# Side-chain swaps in a minibinder against a bacterial PBP domain-containing protein

Target, a bacterial PBP domain-containing protein (possibly one domain of it): MKAKLLFLSVLFLCIKADMSAQVAVIVNKSVPVGSINKAKLLDIYSISEKKWDNGQKIVVFDLKTEDSAKEKFYRYIGKSNAELKKTWMRVQLTGAGSAPQALYSDDEIVSRVASTPGAIGFVELKNVNGSVRVVAKIE

Starting binder, 73 residues: QNLPEAAYARTMDERFDLLQEFDALRRQGRFDDRARRDLTRRARAYARRIPDYDDEGARTLAELIAGVLRAPA

In silico complex, binder last:
């Protein structure tokens, strides 16, 4: 009896872990890549890489709203949003580039990525539609 | 002297937002004398409330305030 309760508790914890929201990294259909790895995402979001391979400008979107998808994305690329904001301010003040524009919802990110050549952003996977391309999934 | 990570993140967010507001108003041509004074006041009030944990943060605010004071109306 007690051993079965312990096994059920462990199974419940595993089920909860599997129900975590997946994050999709999305790009405008003009973007010339099929997939993007973690290191490339960090370079893009650090504004260290500013153009796609075809010379098109990378337009980076951030999410203003704090949620678990945003935490998961920044944990995945290996720098916090606060650390990156420090970098973005430096880039902006030195004239080396522009800070990402922060948007207020996944639907806004999908709409803006769909309508902006060269754009990249992140959203919960469930909120993706056919107007954009997925180039990474974060489990 | 060390802020918890969450408090540090909030202070960085506020600093970043002040800079974005300045840049947006300037780019949109809505950076008149009233907007300039208001943003300067808010940046200085922020600086008085939040301990400076790094020289870069203090430089960022000083550059923001100097930029606000120098920008044409």
């Amino acid at each position: 009896m007690k051993a079965k309760l312990l096994f059920l508790s462990v199974l419940f914890l595993c089920i909860k872990a599997d129900m975590s929201a997946q994050v999709a990294v999305i790009v405008n259909k003009s973007v010339p890549v099929g997939s993007i790895n973690k290191a490339k995402l960090l370079d893009i979001y650090s504004i260290s890489e500013k153009k796609w391979d075809n010379g098109q400008k990378i337009v980076v979107f951030d999410l203003k709203t704090e949620d678990s998808a945003k935490e998961k994305f920044y944990r995945y690329i290996g720098k916090s949003n606060a650390e990156l904001k420090k970098t973005w301010m430096r880039v902006q003040l030195t004239g080396a580039g522009s800070a990402p524009q922060a948007l207020y919802s996944d639907d806004e990110i999908v709409s803006r990525v769909a309508s902006t050549p060269g754009a990249i952003g992140f959203v919960e996977l469930k909120n993706v539609n056919g107007s954009v391309r997925v180039v990474a999934k974060i489990e | 002297q060390n802020l918890p990570e969450a408090a540090y993140a909030r202070t960085m967010d506020e600093r970043f937002d002040l800079l974005q507001e300045f840049d947006a108003l300037r780019r949109q041509g809505r950076f008149d004398d009233r907007a300039r004074r208001d943003l300067t006041r808010r940046a200085r009030a922020y600086a008085r409330r939040i301990p400076d944990y790094d020289d870069e943060g203090a430089r960022t605010l000083a550059e923001l305030i100097a930029g606000v004071l120098r920008a044409p109306a």

The target site is a helical stretch from Ala82 to Leu93, with loop residues Lys64, Ala99 and Pro100. It mixes nonpolar side chains (Trp88, Met89, Leu93) with basic ones (Lys64, Lys85, Lys86, Arg90), and the binder meets it mainly through helices 1 and 3. All structures and binding outcomes here are computed, not measured.

Swaps always name binder residues. Each mutant is made from the baseline, the best design so far, and its swaps carry forward only where stated.

(1) The pair p.Phe16Trp and p.Asp17Glu is predicted to make binding far worse. In the baseline, binder Phe16 nestles among target Lys85, Trp88, Met89 and Ala99, while binder Asp17 forms a salt bridge with target Lys64. The mutant cannot be placed reliably, perhaps because the larger ring or longer acid fits poorly.

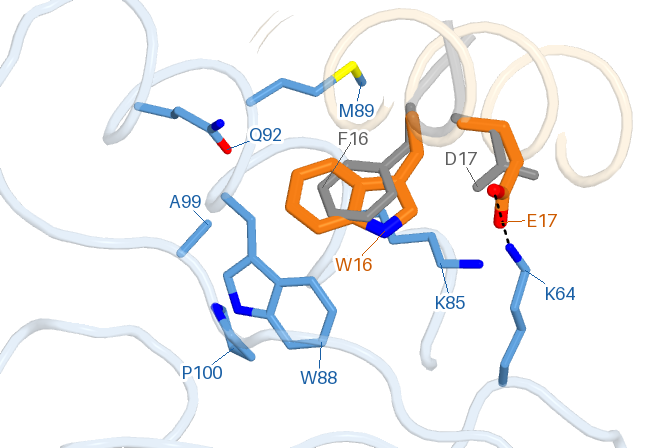
Swaps p.Phe16Trp and p.Asp17Glu (old side chains gray, new orange) with target Lys64, Trp88 and Met89 (blue). Dashes in these pictures mark polar contacts in a single prediction; the text counts only contacts that most of the models share.

(2) With p.Arg15Leu and p.Leu19Gln, predicted affinity improves greatly, and both enter the baseline. Binder Leu15 rests on target Met89 as arginine did, without bringing positive charge to a basic site. Binder Gln19 keeps leucine's contacts with target Met89 and Leu93, gives up Gln92 and hydrogen-bonds to the Met89 backbone. Binder Asp13 also gains a salt bridge to target Lys64 and is no longer near the like-charged target Glu66. Either swap could be responsible.

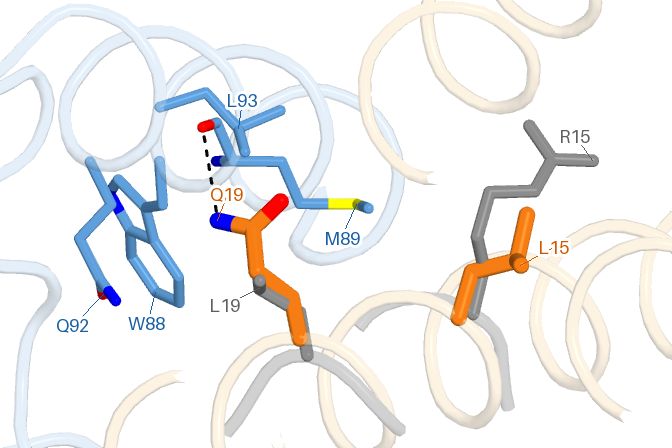
Swaps p.Leu19Gln and p.Arg15Leu with target Met89, Gln92 and Leu93.

(3) Following p.Asp13Thr and p.Phe16Tyr, the modelled complex is far less stable, with no dependable arrangement. Threonine lacks the charge that paired with target Lys64 and Lys85, and tyrosine's hydroxyl may be awkward to bury near target Trp88.

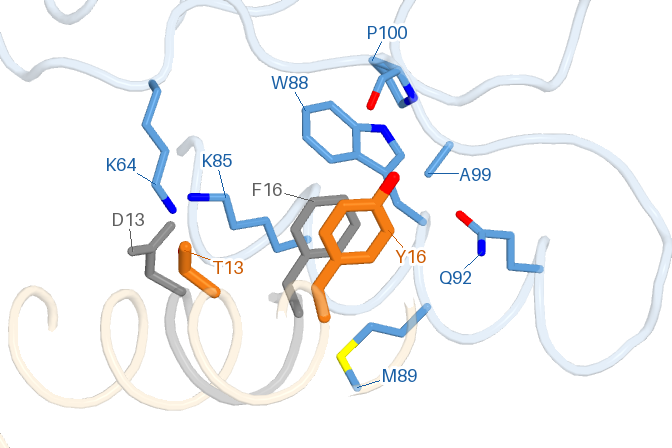
Swaps p.Phe16Tyr and p.Asp13Thr, overlaid on the baseline pose, with target Lys64, Lys85 and Trp88.

(4) The predicted affinity of the p.Tyr8Glu and p.Asp13Arg mutant comes out far behind. Binder Tyr8 had hydrogen-bonded to target Lys86, and arginine replaces an acid held between two target lysines. Repulsion is plausible, although the new geometry is uncertain.

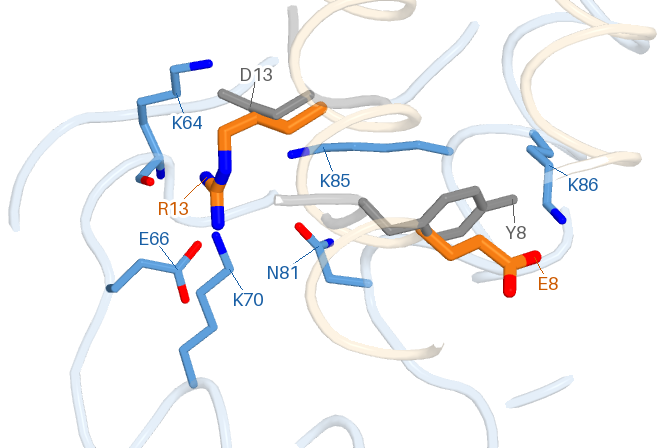
Swaps p.Asp13Arg and p.Tyr8Glu, overlaid on the baseline pose, with target Lys64, Lys85 and Lys86.

(5) Together, p.Glu56Gln and p.Glu63Gln seem to hurt predicted binding. The glutamates formed salt bridges with target Lys86 and Arg90, respectively. Binder Gln56 still lies against the lysine and Gln63 grazes the arginine, but neutral amides cannot keep the charge pairing, which likely explains the decline.

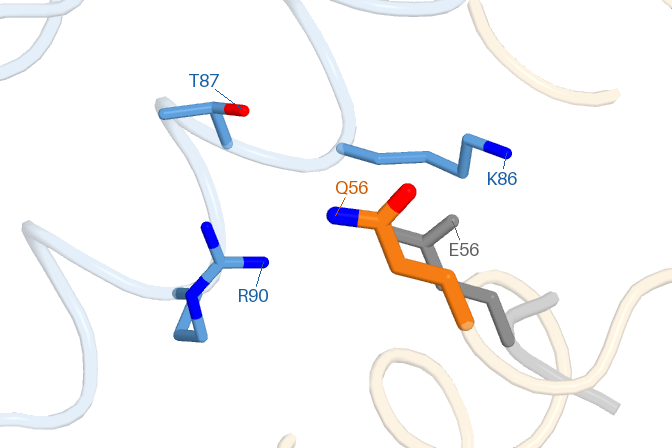
Swap p.Glu56Gln with target Lys86 and Arg90.

(6) Introducing p.Thr60Arg and p.Leu64Val makes computed binding far worse. Binder Thr60 sat against target Met89, whereas Arg60 finds no lasting partner, and binder Val64 only brushes target Leu93. The binder shifts, possibly to accommodate the arginine. Its Asp55 replaces Asp54 in pairing with target Lys86, its Tyr8 loses a hydrogen bond, and its Ile65 meets target Leu93 in place of Gln19.

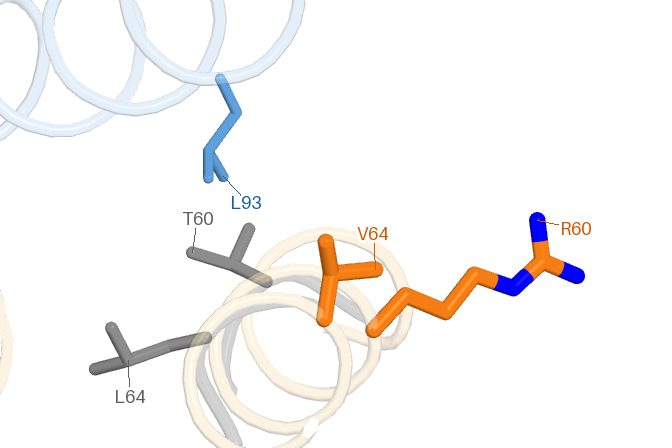
Swaps p.Thr60Arg and p.Leu64Val near target Leu93, with the old binder overlaid on the new pose.

(7) With p.Asp13Ser and p.Gly57Phe, predicted affinity is greatly diminished. Binder Ser13 touches and hydrogen-bonds to target Lys85, but the salt bridges to Lys64 and Lys85 are gone. Binder Phe57, like glycine, hardly reaches target Lys86, so the lost charge is the likelier cause.

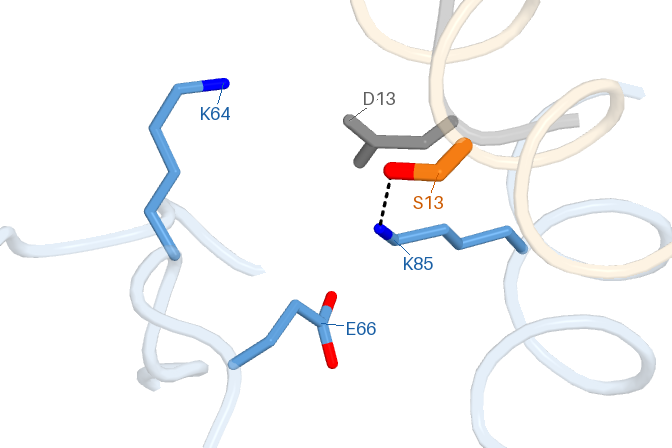
Swap p.Asp13Ser with target Lys64, Glu66 and Lys85.

(8) Following p.Leu15Ile and p.Asp17Glu, the complex is predicted to be less stable. Isoleucine keeps the contact with target Met89, and glutamate keeps the salt bridge to target Lys64. The contacts do not explain the decline.

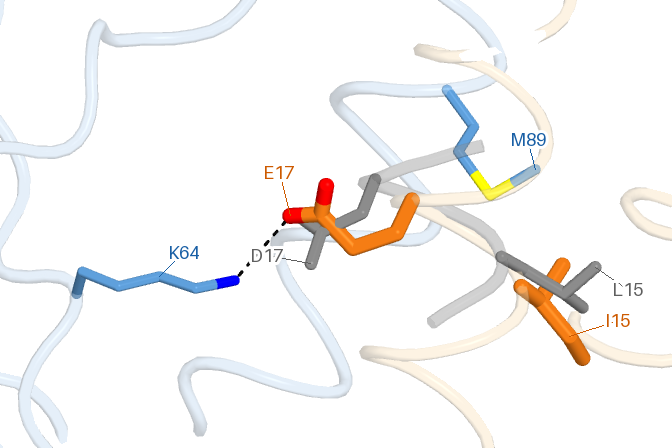
Swaps p.Leu15Ile and p.Asp17Glu with target Lys64 and Met89.

(9) The p.Asp13Asn and p.Gln20Tyr mutant falls far behind in computed affinity and has no trustworthy placement. Asparagine keeps aspartate's size without its charge for the target lysines, while tyrosine may not reproduce the hydrogen bond from binder Gln20 to target Gln92.

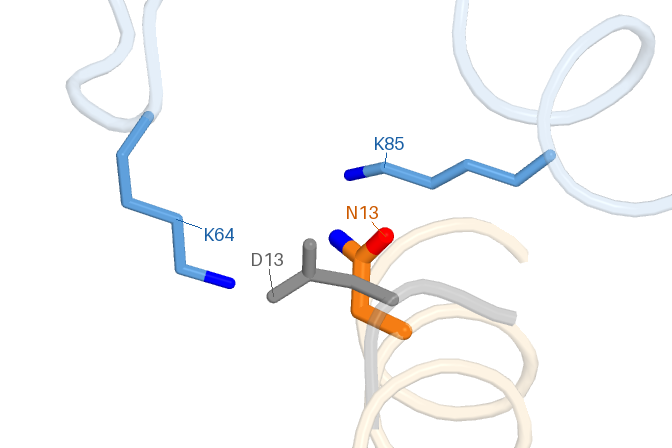
Swap p.Asp13Asn, overlaid on the baseline pose, with target Lys64 and Lys85.

(10) Combining p.Phe16Gln and p.Gln20Ser appears to hurt predicted binding severely, leaving the docking unresolved. Glutamine offers no ring to target Trp88 and Met89, and serine is probably too short to reach target Gln92.

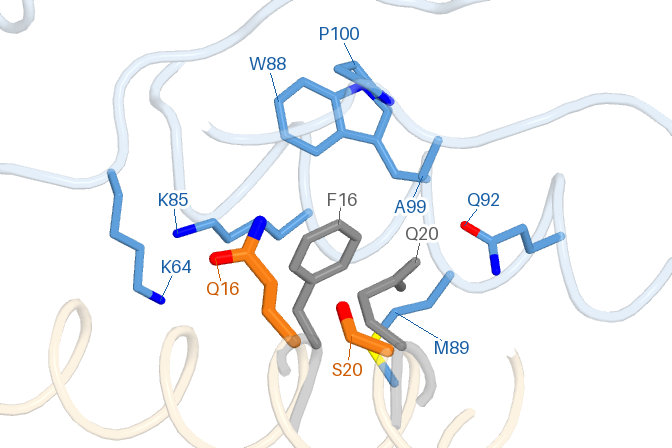
Swaps p.Phe16Gln and p.Gln20Ser, overlaid on the baseline pose, with target Trp88, Met89 and Gln92.

(11) The swaps p.Asp13Gln and p.Leu64Phe are expected to make binding far worse. The acid facing target Lys64 and Lys85 is again removed, and a bulky ring replaces a leucine that skimmed target Met89 and Leu93. No reliable structure emerges to separate these effects.

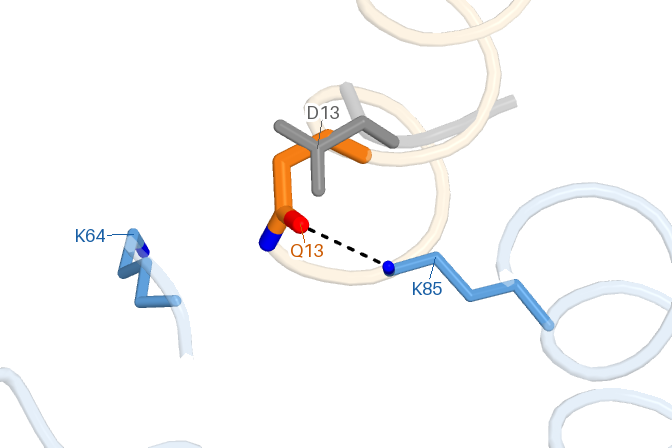
Swap p.Asp13Gln with target Lys64 and Lys85.

(12) With p.Glu56Phe and p.Glu63Asp, modelled affinity drops sharply. Binder Phe56 leans on target Lys86 and Arg90 but cannot form a salt bridge, and the shorter binder Asp63 loses the bridge to target Arg90. Added packing apparently does not compensate.

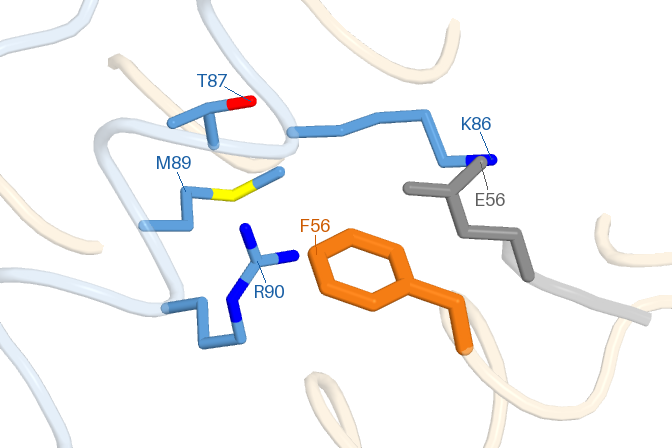
Swap p.Glu56Phe with target Lys86, Met89 and Arg90.

(13) After p.Leu15Lys and p.Asp17Asn, the predicted complex is far less stable and poorly defined. Lysine replaces a nonpolar partner of target Met89, and asparagine removes the countercharge to target Lys64. Both make the binder more positive, which probably suits this basic site badly.

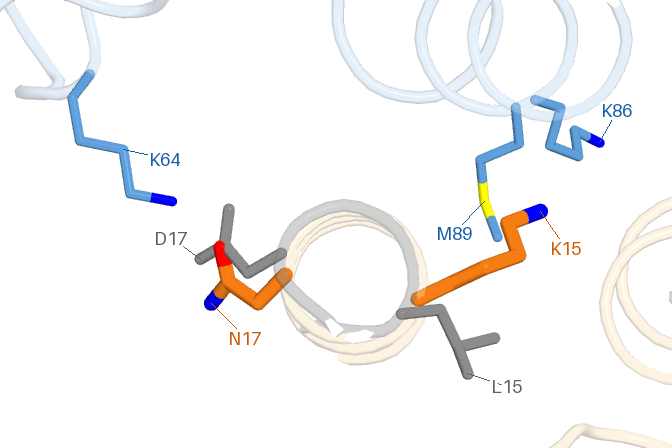
Swaps p.Leu15Lys and p.Asp17Asn, overlaid on the baseline pose, with target Lys64 and Met89.

(14) For p.Tyr8Phe with p.Gln20Leu, predicted affinity comes out far behind. Binder Phe8 lies against target Ala82, Glu83 and Lys86 but lacks the hydroxyl that bonded to the lysine. Binder Leu20 only grazes target Gln92, where glutamine made a hydrogen bond. Either polar loss may contribute.

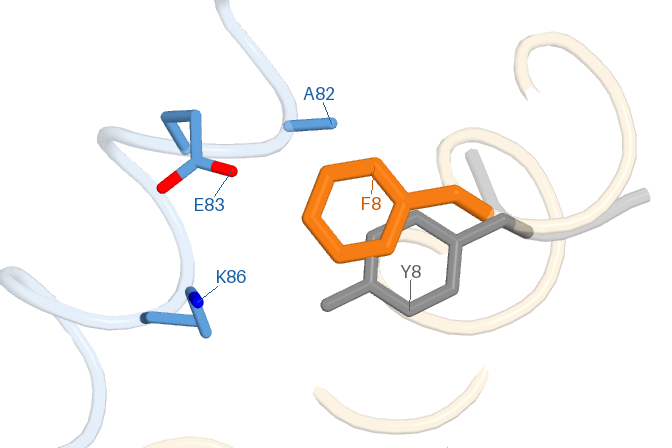
Swap p.Tyr8Phe with target Ala82, Glu83 and Lys86.

(15) The pair p.Phe16Lys and p.Glu63Pro seems to harm computed binding greatly, and no credible binding mode emerges. Lysine would bring positive charge where the ring met target Lys85 and Trp88. Proline removes the acid paired with target Arg90 and may distort binder helix 3.

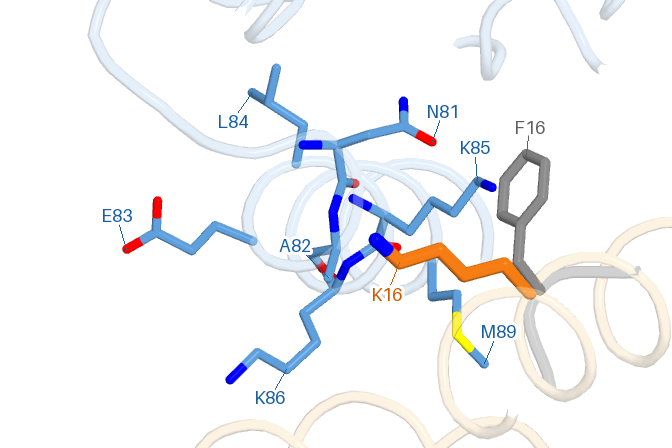
Swap p.Phe16Lys, overlaid on the baseline pose, with target Lys85, Lys86 and Met89.

(16) Introducing p.Glu56Asp and p.Thr60Val makes predicted binding better, and both join the baseline. Valine contacts target Met89 as threonine did, with a methyl in place of the hydroxyl, which may better suit that nonpolar neighbor. Binder Asp56 loses the salt bridge to target Lys86 but keeps a negative charge near it and Arg90. The contacts show no clear gain, and neither swap is tested alone.

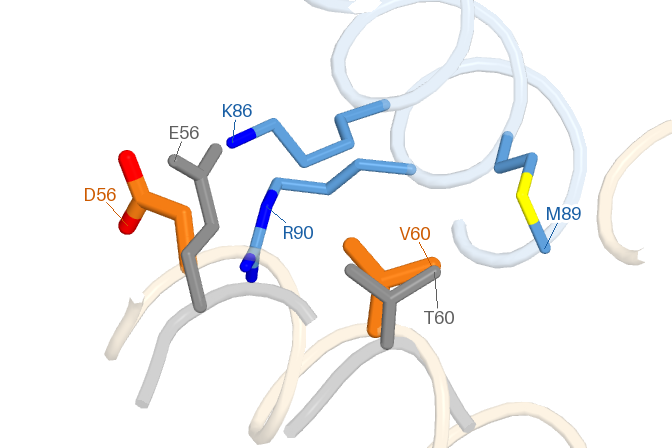
Swaps p.Thr60Val and p.Glu56Asp with target Lys86, Met89 and Arg90.

(17) With p.Ala9Leu and p.Leu64Ile, expected affinity is much diminished. Binder Leu9 presses on target Ala82, which alanine scarcely reached, and binder Ile64 retains contact with target Leu93. However, binder Tyr8 and Gln19 lose their packing on those same target residues, suggesting that the new side chains disturb their neighbors.

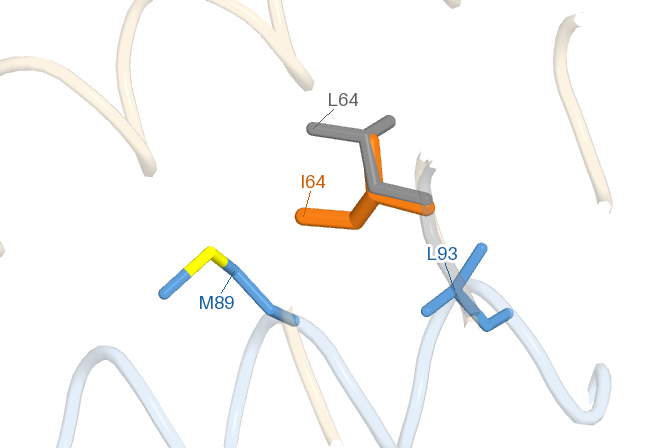
Swap p.Leu64Ile with target Met89 and Leu93.

(18) Following p.Met12Ile and p.Phe16Leu, the modelled complex is far less stable, and its geometry is unsettled. Binder Met12 had lain across target Ala82 and Lys86, with binder Phe16 against target Trp88 and Met89. Both replacements remain nonpolar, so shape probably matters at one or both positions.

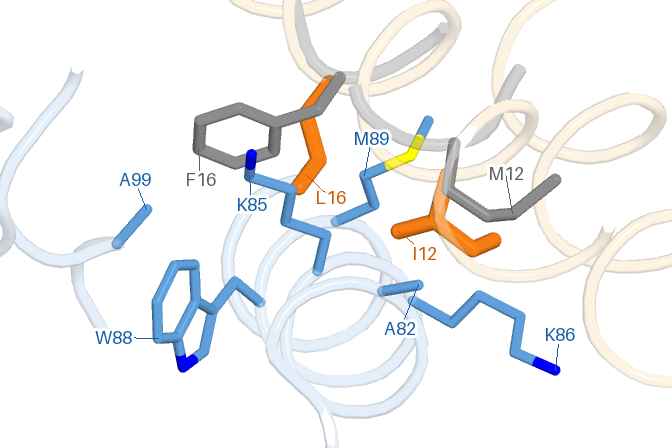
Swaps p.Phe16Leu and p.Met12Ile, overlaid on the baseline pose, with target Ala82, Trp88 and Met89.

(19) The p.Asp23Leu and p.Pro72Met mutant comes out ahead in predicted affinity, and both swaps are kept. Binder Leu23 settles against target Gln92, which aspartate only brushed in the baseline. Binder Gln19 now also touches and hydrogen-bonds to that glutamine, and binder Met12 reaches target Lys85. In exchange, binder Tyr8 leaves target Ala82 and Lys86, and binder Asp13 loses its bridge to target Lys64. Binder Met72 makes no consistent target contact, so Leu23 is the more plausible contributor, though it is not isolated.

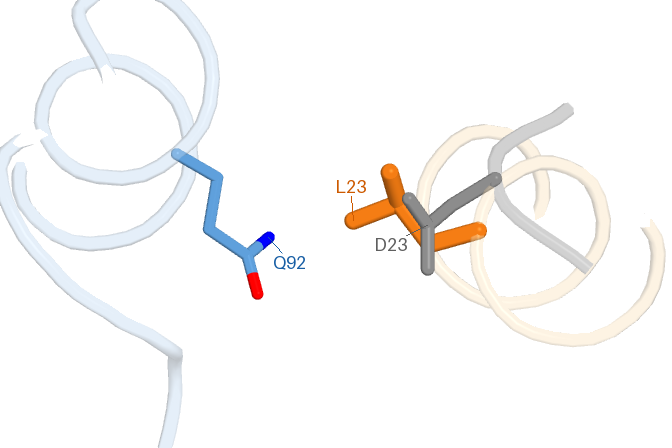
Swap p.Asp23Leu with target Gln92.

Mutant 19 is the best design overall, with a confidently modelled interface and far better predicted binding than the start. It carries p.Arg15Leu, p.Leu19Gln, p.Asp23Leu, p.Glu56Asp, p.Thr60Val and p.Pro72Met.

Final binder: QNLPEAAYARTMDELFDLQQEFLALRRQGRFDDRARRDLTRRARAYARRIPDYDDDGARVLAELIAGVLRAMA

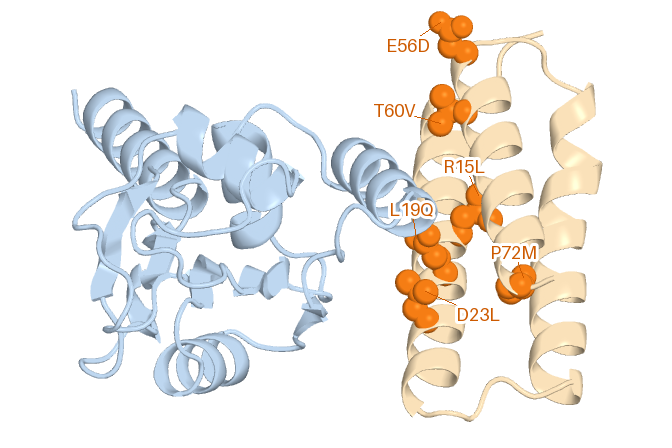
The final complex, with the target pale blue, the binder pale orange and side chains that differ from the start as orange spheres.

The predictions favor a closely fitted nonpolar center: binder Phe16 among target Lys85, Trp88, Met89 and Ala99, supported by binder Met12, Leu15, Val60 and Leu64. Around it they favor acids, with binder Asp13, Asp17 and Glu63 pairing with target Lys85, Lys64 and Arg90, and an acid retained at binder position 56. Target Gln92 is best served by hydrogen bonds from binder Gln19 and Gln20 and packing from Leu23, while binder Tyr8 bonds to target Glu83.

Because every swap came with another, these preferences are inferences. The predictions disfavor replacing binder Phe16, even with another aromatic, neutralizing the interface acids, lengthening binder Asp17, and adding positive charge to the binding face.